Antibody Fv mutations against a Cupin 2 barrel protein

The target is the Cupin 2 conserved barrel domain-containing protein from an Actinomycetes bacterium.

Target sequence: MSISHVKPENIELIREDSNNLSFRQLANFNSHGADVSLTWVEINGAHRSLVTNKSTRVYYLLEGSFVFNIFPEDEILASAGDIVVIPRSQEYSFLGSGKYLVINGPAFQEGDDIYQP

Starting Fv, numbered sequentially along each chain: VH: DVQLQESGPSLVKPSQTLSLTCSVTGDSSRFLFASWIRKFPGNRLEYMGYVEQDNINNYNPSLKSRISITRDTSKNQYYLDLNSVTTEDTATYYCANAIHTYWGQGTLVTVSA VL: DIVLTQSPATLSVTPGNSVSLSCRASQSVDDTLHWYQQKSHESPRLLIKYARKRASGIPSRFRGRGRGTRFRLSINSVETEDFGMYFCQQLYSLPSTFGGGTKLEIK

In silico complex, binder last:
């Protein structure tokens, strides 16, 4: 992997209606290897409940306010400028209207998000 | 604990603007989104929209041309303005937090000539 | 908009018996569905959040279940204070929407 300069405006915006969001994969497994990924997201609604066993997730909130539902009993009210760190094997969901970065370590790969049936 | 209280007129004439205030007291008001919900005669509930900390808002599209929800962080108050009301806007109006754990007592607003 | 259809519209029950209330969504809302009770002249009271989590202070006779499009609220051994209106709400897709309600009344 070499040094790169990523300009987000050059990265495809992809719609994911099942989670009420659109995203740009700014650095991913294919472009920057297995150590870390960085995804820019705009959401308007709820993200489905999920768990991941492979990575710690860091949500850096850029704009808006969010409610994270941390199963079984916790809730986190967070706003722009806040950071929410979700460890492996934690089931959670969240809802809001705004923008965030999500950082995975190790990098996100398709299939890493496990949705409840 | 958080407490929410609606205030404003109970009677508004058709074509006027309905203006309500939600006053918030207690913990956690810094990060709350304020929602407005109304209950029509006949028990139908309608979500109107919300405003969050930076006056970013999200409105029900059915109301988008007539509704404004704003906040004043220095007063811990949230405001609802609904323009060009008709008798069909007669309802009990509630403010609530975004996760709807806390609701105000509600205020009945009648739109009548 | 996601339409929530509650059934039955009215449910008459003798105290001590158990009931189940239905909420059906026109499309998946995952588990982002809440249940409220509203008695006459009161504000709605959150009973169940995220389909199956009882809100603080809610008696264990209230149980929610479901995911996706089909949801149920069960009340075991109905008590006299349980009579009133029950609403479901989805917070999955904006705008948020409510069901038409089920009236629980004494038989």
């Amino acid at each position: 992997m070499s040094i790169s300069h990523v300009k987000p405006e050059n990265i495809e915006l992809i719609r994911e209606d099942s989670n009420n969001l659109s995203f740009r994969q700014l650095a991913n497994f294919n472009s920057h290897g297995a150590d870390v990924s960085l995804t820019w997201v705009e959401i308007n609604g709820a993200h489905r409940s999920l768990v991941t066993n492979k990575s710690t997730r860091v949500y850096y909130l850029l704009e808006g306010s969010f409610v994270f539902n941390i199963f079984p009993e916790d809730e986190i009210l967070a706003s722009a400028g806040d950071i929410v760190v979700i460890p492996r094997s934690q089931e959670y969901s969240f809802l809001g209207s705004g923008k965030y970065l999500v950082i995975n370590g190790p990098a996100f790969q398709e299939g890493d998000d496990i949705y409840q049936p | 604990d958080v407490q929410l209280q609606e205030s404003g007129p109970s009677l508004v004439k058709p074509s006027q603007t309905l203006s309500l205030t939600c006053s918030v007291t207690g913990d956690s008001s810094r990060f709350l989104f304020a929602s407005w919900i109304r209950k029509f005669p006949g028990n139908r509930l309608e979500y109107m929209g919300y405003v969050e900390q930076d006056n970013i808002n999200n409105y029900n599209p059915s109301l988008k041309s007539r509704i404004s929800i704003t906040r004043d962080t220095s007063k811990n108050q949230y405001y609802l303005d609904l323009n060009s009301v008709t008798t069909e806007d007669t309802a009990t109006y509630y403010c609530a937090n975004a996760i709807h754990t806390y609701w105000g007592q509600g205020t009945l607003v009648t739109v009548s000539a | 908009d996601i339409v929530l259809t509650q059934s039955p519209a009215t449910l008459s029950v003798t105290p001590g018996n158990s009931v189940s209330l239905s909420c059906r969504a026109s499309q998946s809302v995952d588990d982002t569905l809440h249940w409220y009770q509203q008695k006459s002249h009161e504000s709605p009271r959150l009973l169940i959040k995220y389909a199956r989590k009882r809100a603080s202070g809610i008696p264990s006779r209230f149980r929610g279940r479901g995911r996706g499009t089909r949801f149920r609220l069960s009340i075991n051994s109905v008590e006299t204070e349980d009579f009133g209106m029950y609403f479901c709400q989805q917070l999955y897709s904006l705008p948020s929407t409510f069901g038409g309600g089920t009236k629980l009344e004494i038989k």

All structures and binding changes here come from a computational model, not from measurement.

The first mutant is light-chain D30A/S93N. D30 lies against target R48 and hydrogen-bonds to the backbone of target S49, while S93 only grazes target N20. Our calculations indicate that the pair strongly disfavors complex formation. No reliable bound arrangement emerges. Losing an acidic hydrogen-bonding group beside an arginine is a plausible cause, but the two mutations are not separated.

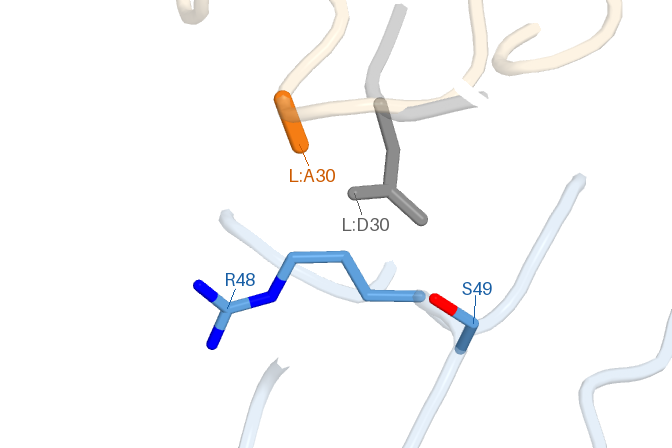
Light-chain D30A beside target R48 and S49, with the old side chain gray, the new one orange and target residues blue. These views use one predicted model apiece and draw its polar contacts as dashes; a bond that most other predictions lack is treated as absent in the text.

Heavy-chain F33Y adds a hydroxyl to a CDR-H1 ring that rests on target S65, F66 and V67. Versus the parent sequence, it is predicted to bind far worse. The model cannot place this mutant with confidence. The site may lack room for the hydroxyl, or a partner for it once buried.

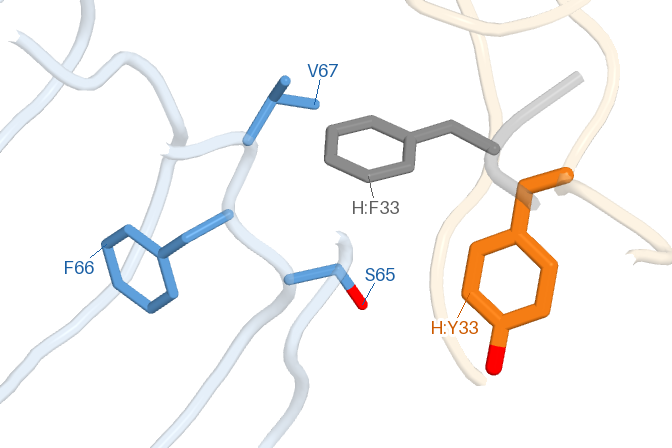
Heavy-chain F33Y, laid onto the earlier design's pose, with target S65, F66 and V67.

Consider heavy-chain H100Q together with light-chain K53R. H100 has no stable target contact, while K53, in CDR-L2, touches target F71 and hydrogen-bonds to target N69 and the P72 backbone. The pair helps predicted binding and becomes part of the parent sequence. Q100 is likewise unengaged. R53 keeps both hydrogen bonds, adds one to the target D74 backbone and leans on target E73, and light-chain Y50 gains a hydrogen bond to target E75. Arginine's extra donors may suit this run of backbone carbonyls, although neither mutation is tested alone.

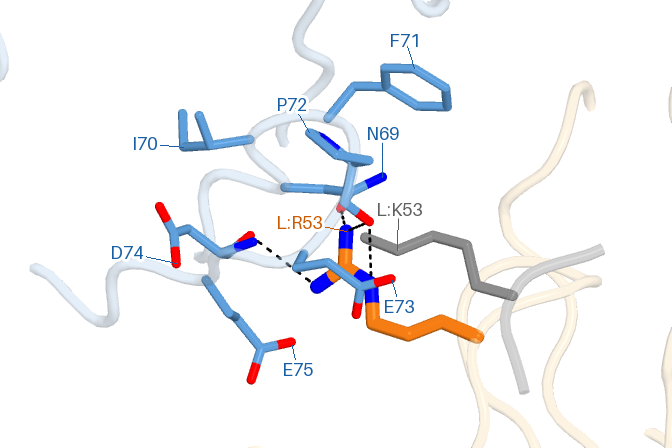
Light-chain K53R along target residues N69 to E75.

Heavy-chain I56R replaces a CDR-H2 residue that only brushes target G64. The mutant should bind more tightly than the parent sequence, according to the model, and is carried forward. R56 forms a salt bridge with target E63 and a hydrogen bond to the target S97 backbone. In the light chain, Y92 gains contact with target N20 and Y50 loses its bond to target E75. The long, positive side chain probably helps by reaching polar partners that isoleucine cannot use.

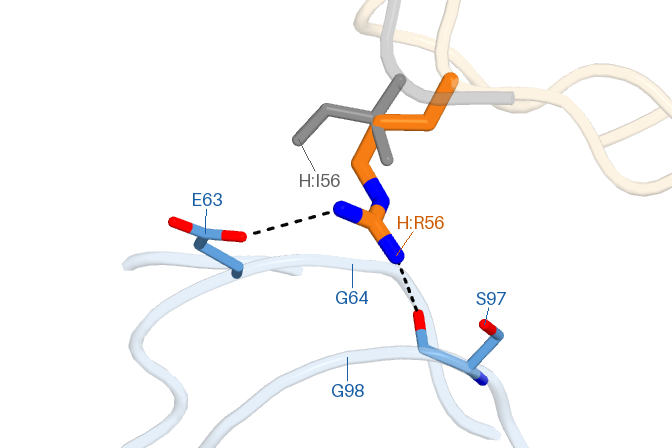
Heavy-chain I56R with target E63, G64 and S97.

Light-chain T32H changes a CDR-L1 residue that sits against target A46. The calculations find it roughly neutral toward complex formation, and it is not kept. H32 retains that contact and hydrogen-bonds to target S93. Light-chain D30 and D31 gain bonds to target S49, as does light-chain Y50 to target E75. However, heavy-chain L32 loses contact with target A78, and light-chain Y92 with target N20, so gains and losses may cancel.

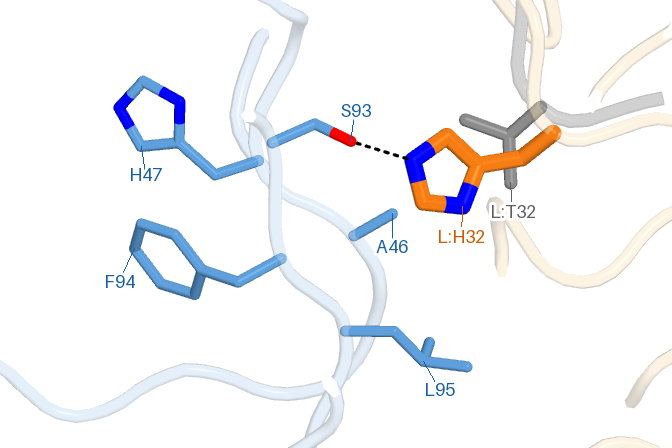
Light-chain T32H with target A46, H47 and S93.

Light-chain Y50N removes the CDR-L2 ring lying against target N69. Compared with the parent sequence, its predicted binding is far weaker, so Y50 stays. No dependable complex is obtained. Asparagine is probably too small to replace the ring's broad packing surface.

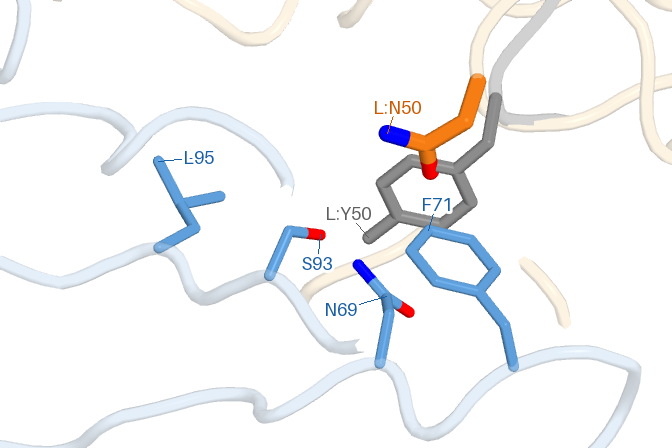
Light-chain Y50N with target N69, F71, S93 and L95.

Take heavy-chain F33T, at a ring that contacts target V67 in the current parent sequence. It hurts predicted binding and is dropped. T33 makes only glancing contact with target S65, although light-chain D31 and Y50 gain hydrogen bonds to target S49 and E75, respectively. Together with F33Y, this suggests a closely fitted nonpolar site that threonine underfills and that does not accept tyrosine's hydroxyl.

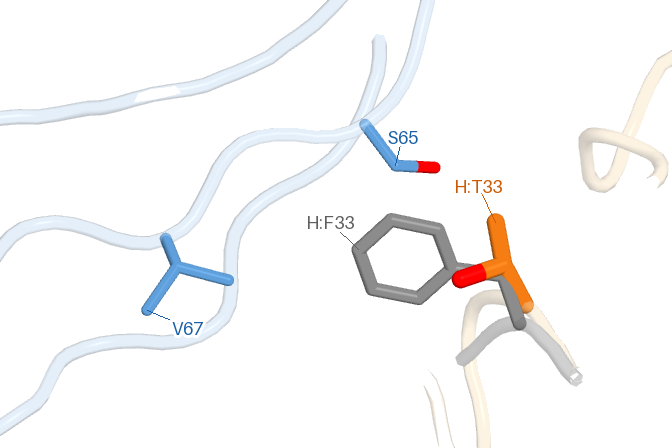
Heavy-chain F33T with target S65 and V67.

Light-chain K49H/Y50T alters a framework lysine in marginal contact with target E75 and the tyrosine resting on target N69. The mutant is expected to bind far less tightly than the parent sequence and is set aside. Its placement on the target is uncertain. Loss of the ring could be enough, as with Y50N, leaving the effect of K49H unknown.

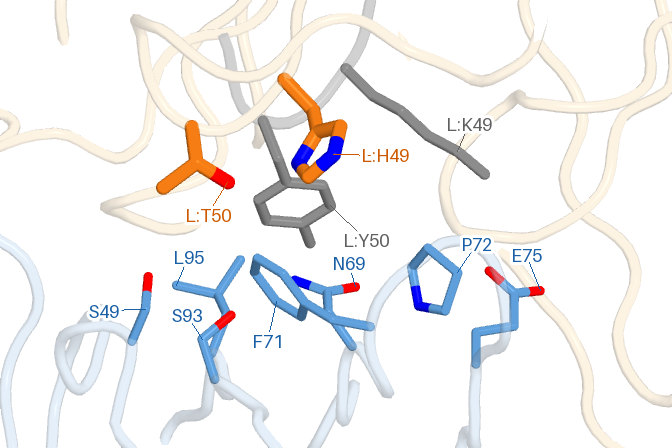
Light-chain K49H/Y50T with target N69, F71 and E75.

Heavy-chain Y50V comes paired with light-chain L91R. The tyrosine lightly touches target S97, and the leucine skims target A46 and L95. Our calculations indicate that the combination strongly disfavors complex formation, and neither mutation is kept. There is no trustworthy pose to inspect. A charge beside nonpolar target residues could be costly, as could the space left by the tyrosine, and this mutant cannot distinguish the two.

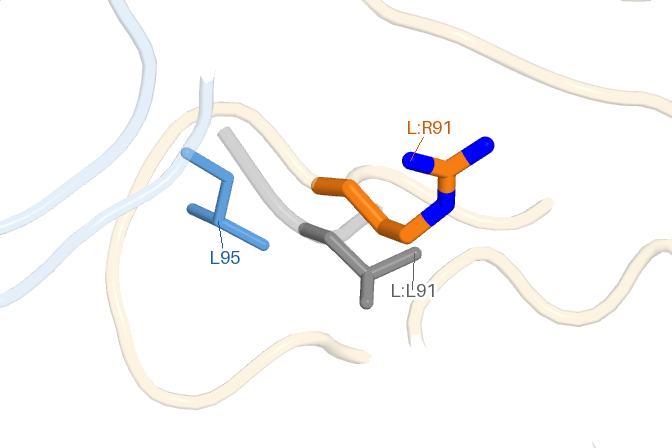
Light-chain L91R beside target L95.

Heavy-chain I99Q puts a polar side chain where CDR-H3 meets target V67. Versus the parent sequence, it is predicted to bind about equally well, and I99 stays. Q99 lies against target L77 instead, so one packing contact apparently substitutes for another.

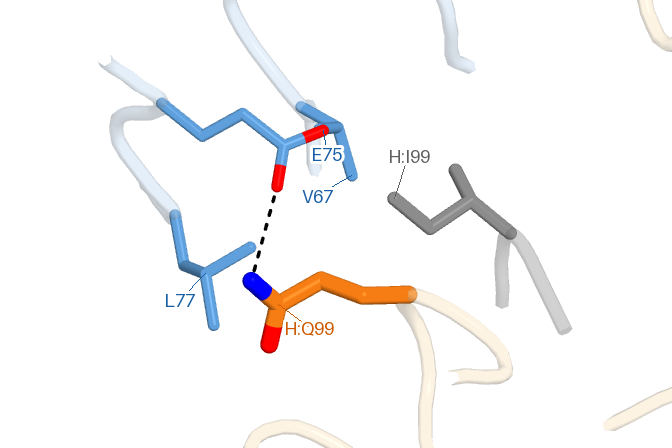
Heavy-chain I99Q with target V67, E75 and L77.

Now consider heavy-chain N58S, which shortens a CDR-H2 residue hydrogen-bonded to target N44. It leaves predicted binding about the same and is not adopted. S58 has no lasting target contact, and heavy-chain L32 loses its contact with target A78. Light-chain Y50 gains a hydrogen bond to target E75, and light-chain R53 one to the target D74 backbone. The lost bond may be worth little, or these gains may offset it.

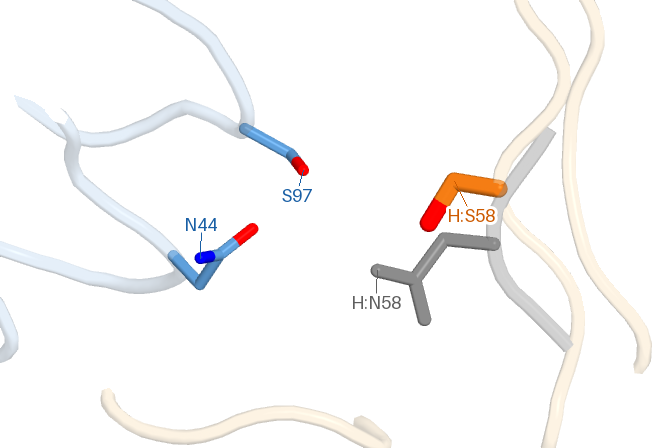
Heavy-chain N58S with target N44 and S97.

Light-chain R52K exchanges basic residues at a CDR-L2 position that makes no consistent target contact. The mutant is expected to bind much as the parent sequence does, and R52 is retained. K52 is no more engaged, which probably explains the result, although light-chain D31 gains a hydrogen bond to target S49.

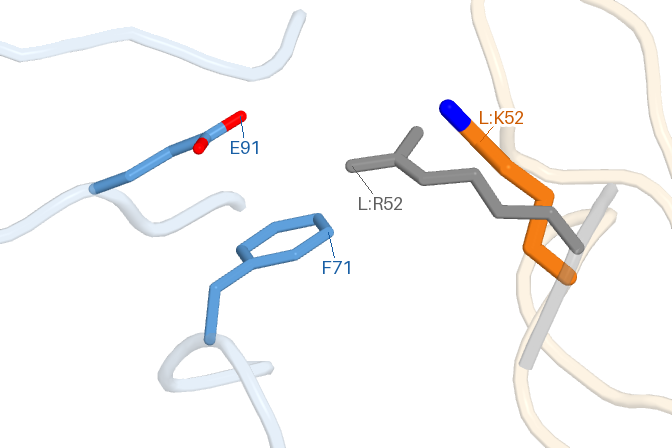
Light-chain R52K with target F71 and E91.

Heavy-chain R56G removes the side chain that pairs with target E63 and hydrogen-bonds to the target S97 backbone. The calculations indicate that this disfavors complex formation, so R56 stays. Glycine makes neither interaction, and heavy-chain E52 loses its hydrogen bond to target S65, while light-chain D31 gains one to target S49. This supports the idea that I56R helps through arginine's own contacts, beyond simply removing isoleucine.

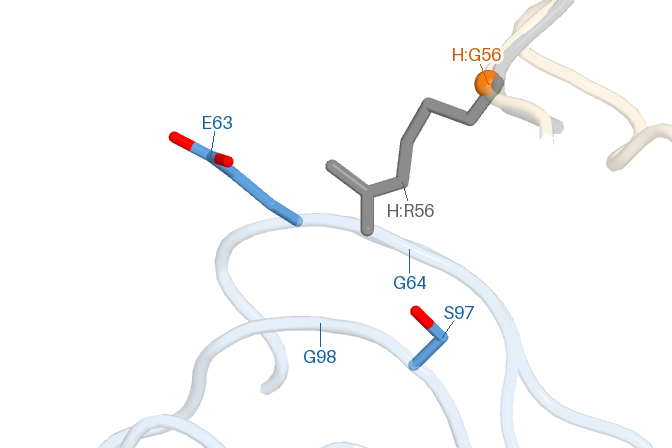
Heavy-chain R56G with target E63, G64 and S97.

Light-chain D30R reverses the charge of the CDR-L1 residue touching target R48 and bonded to the target S49 backbone. Against the parent sequence, it is predicted to bind far worse and is discarded. The model finds no convincing complex. Repulsion from target R48 is plausible, and the earlier D30A/S93N result is consistent with a need for the aspartate itself.

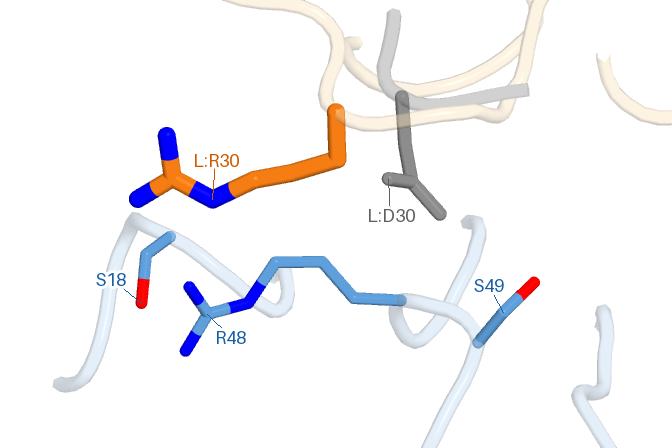
Light-chain D30R with target S18, R48 and S49.

Turn to light-chain L94F, at a CDR-L3 leucine that contacts target N44. It improves predicted binding and joins the parent sequence. F94 keeps that contact and extends across target G45, G96 and S97. Glycines leave the strand backbone exposed, likely offering a flat surface that a ring covers better than a branched side chain.

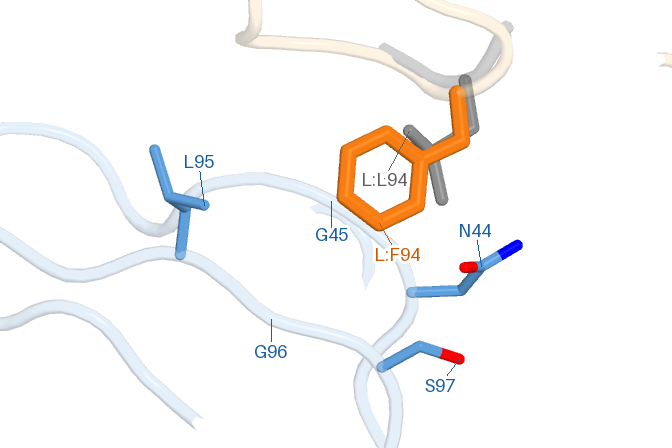
Light-chain L94F with target N44, G45, G96 and S97.

Light-chain Y92F removes a hydroxyl in CDR-L3. The tyrosine side chain hydrogen-bonds to the target S18 backbone, while its main chain bonds to target N20 and the A46 backbone. The mutant is expected to bind more tightly than the parent sequence and is kept. F92 gives up the side-chain bond, preserves the main-chain bonds and settles against target A46 and R48. Better ring packing seems to outweigh the lost hydrogen bond.

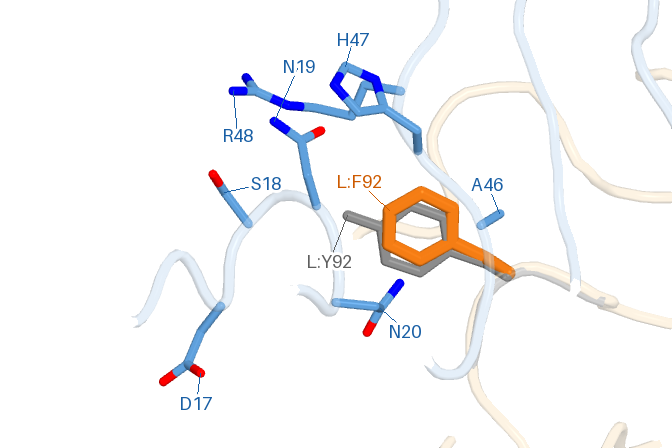
Light-chain Y92F with target S18, N20, A46 and R48.

The best design carries heavy-chain I56R/H100Q and light-chain K53R/Y92F/L94F. It is predicted to bind far better than the starting Fv, and its interface is modelled with confidence.

Final sequence: VH: DVQLQESGPSLVKPSQTLSLTCSVTGDSSRFLFASWIRKFPGNRLEYMGYVEQDNRNNYNPSLKSRISITRDTSKNQYYLDLNSVTTEDTATYYCANAIQTYWGQGTLVTVSA VL: DIVLTQSPATLSVTPGNSVSLSCRASQSVDDTLHWYQQKSHESPRLLIKYARRRASGIPSRFRGRGRGTRFRLSINSVETEDFGMYFCQQLFSFPSTFGGGTKLEIK

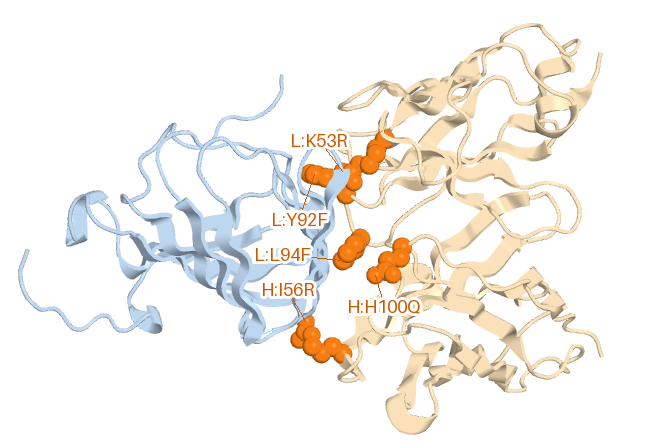
The final complex, with the target pale blue, the binder pale orange and side chains that differ from the start as orange spheres.

The predictions favor aromatic packing at four positions. Phenylalanine suits light-chain 94, over the target strands at G45 and G96, and light-chain 92, against target A46 and R48. Heavy-chain F33 fits the target segment from S65 to V67, and light-chain Y50 covers target N69.

They also favor charged side chains with specific partners: heavy-chain R56 at target E63 and the S97 backbone, and light-chain D30 at target R48 and S49. Light-chain R53 appears well suited to target N69, P72 and E73, though its gain cannot be separated from heavy-chain H100Q. Heavy-chain 58 and 99 and light-chain 32 and 52 each tolerate the one substitution tried.

The predictions argue against tyrosine or threonine at heavy-chain 33, glycine at heavy-chain 56, a small polar residue at light-chain 50, a positive charge at light-chain 30, and heavy-chain Y50V combined with light-chain L91R. Extra hydrogen bonds alone are a poor guide, since those to target S49 and E75 also appear in mutants whose predicted binding is unchanged or weaker.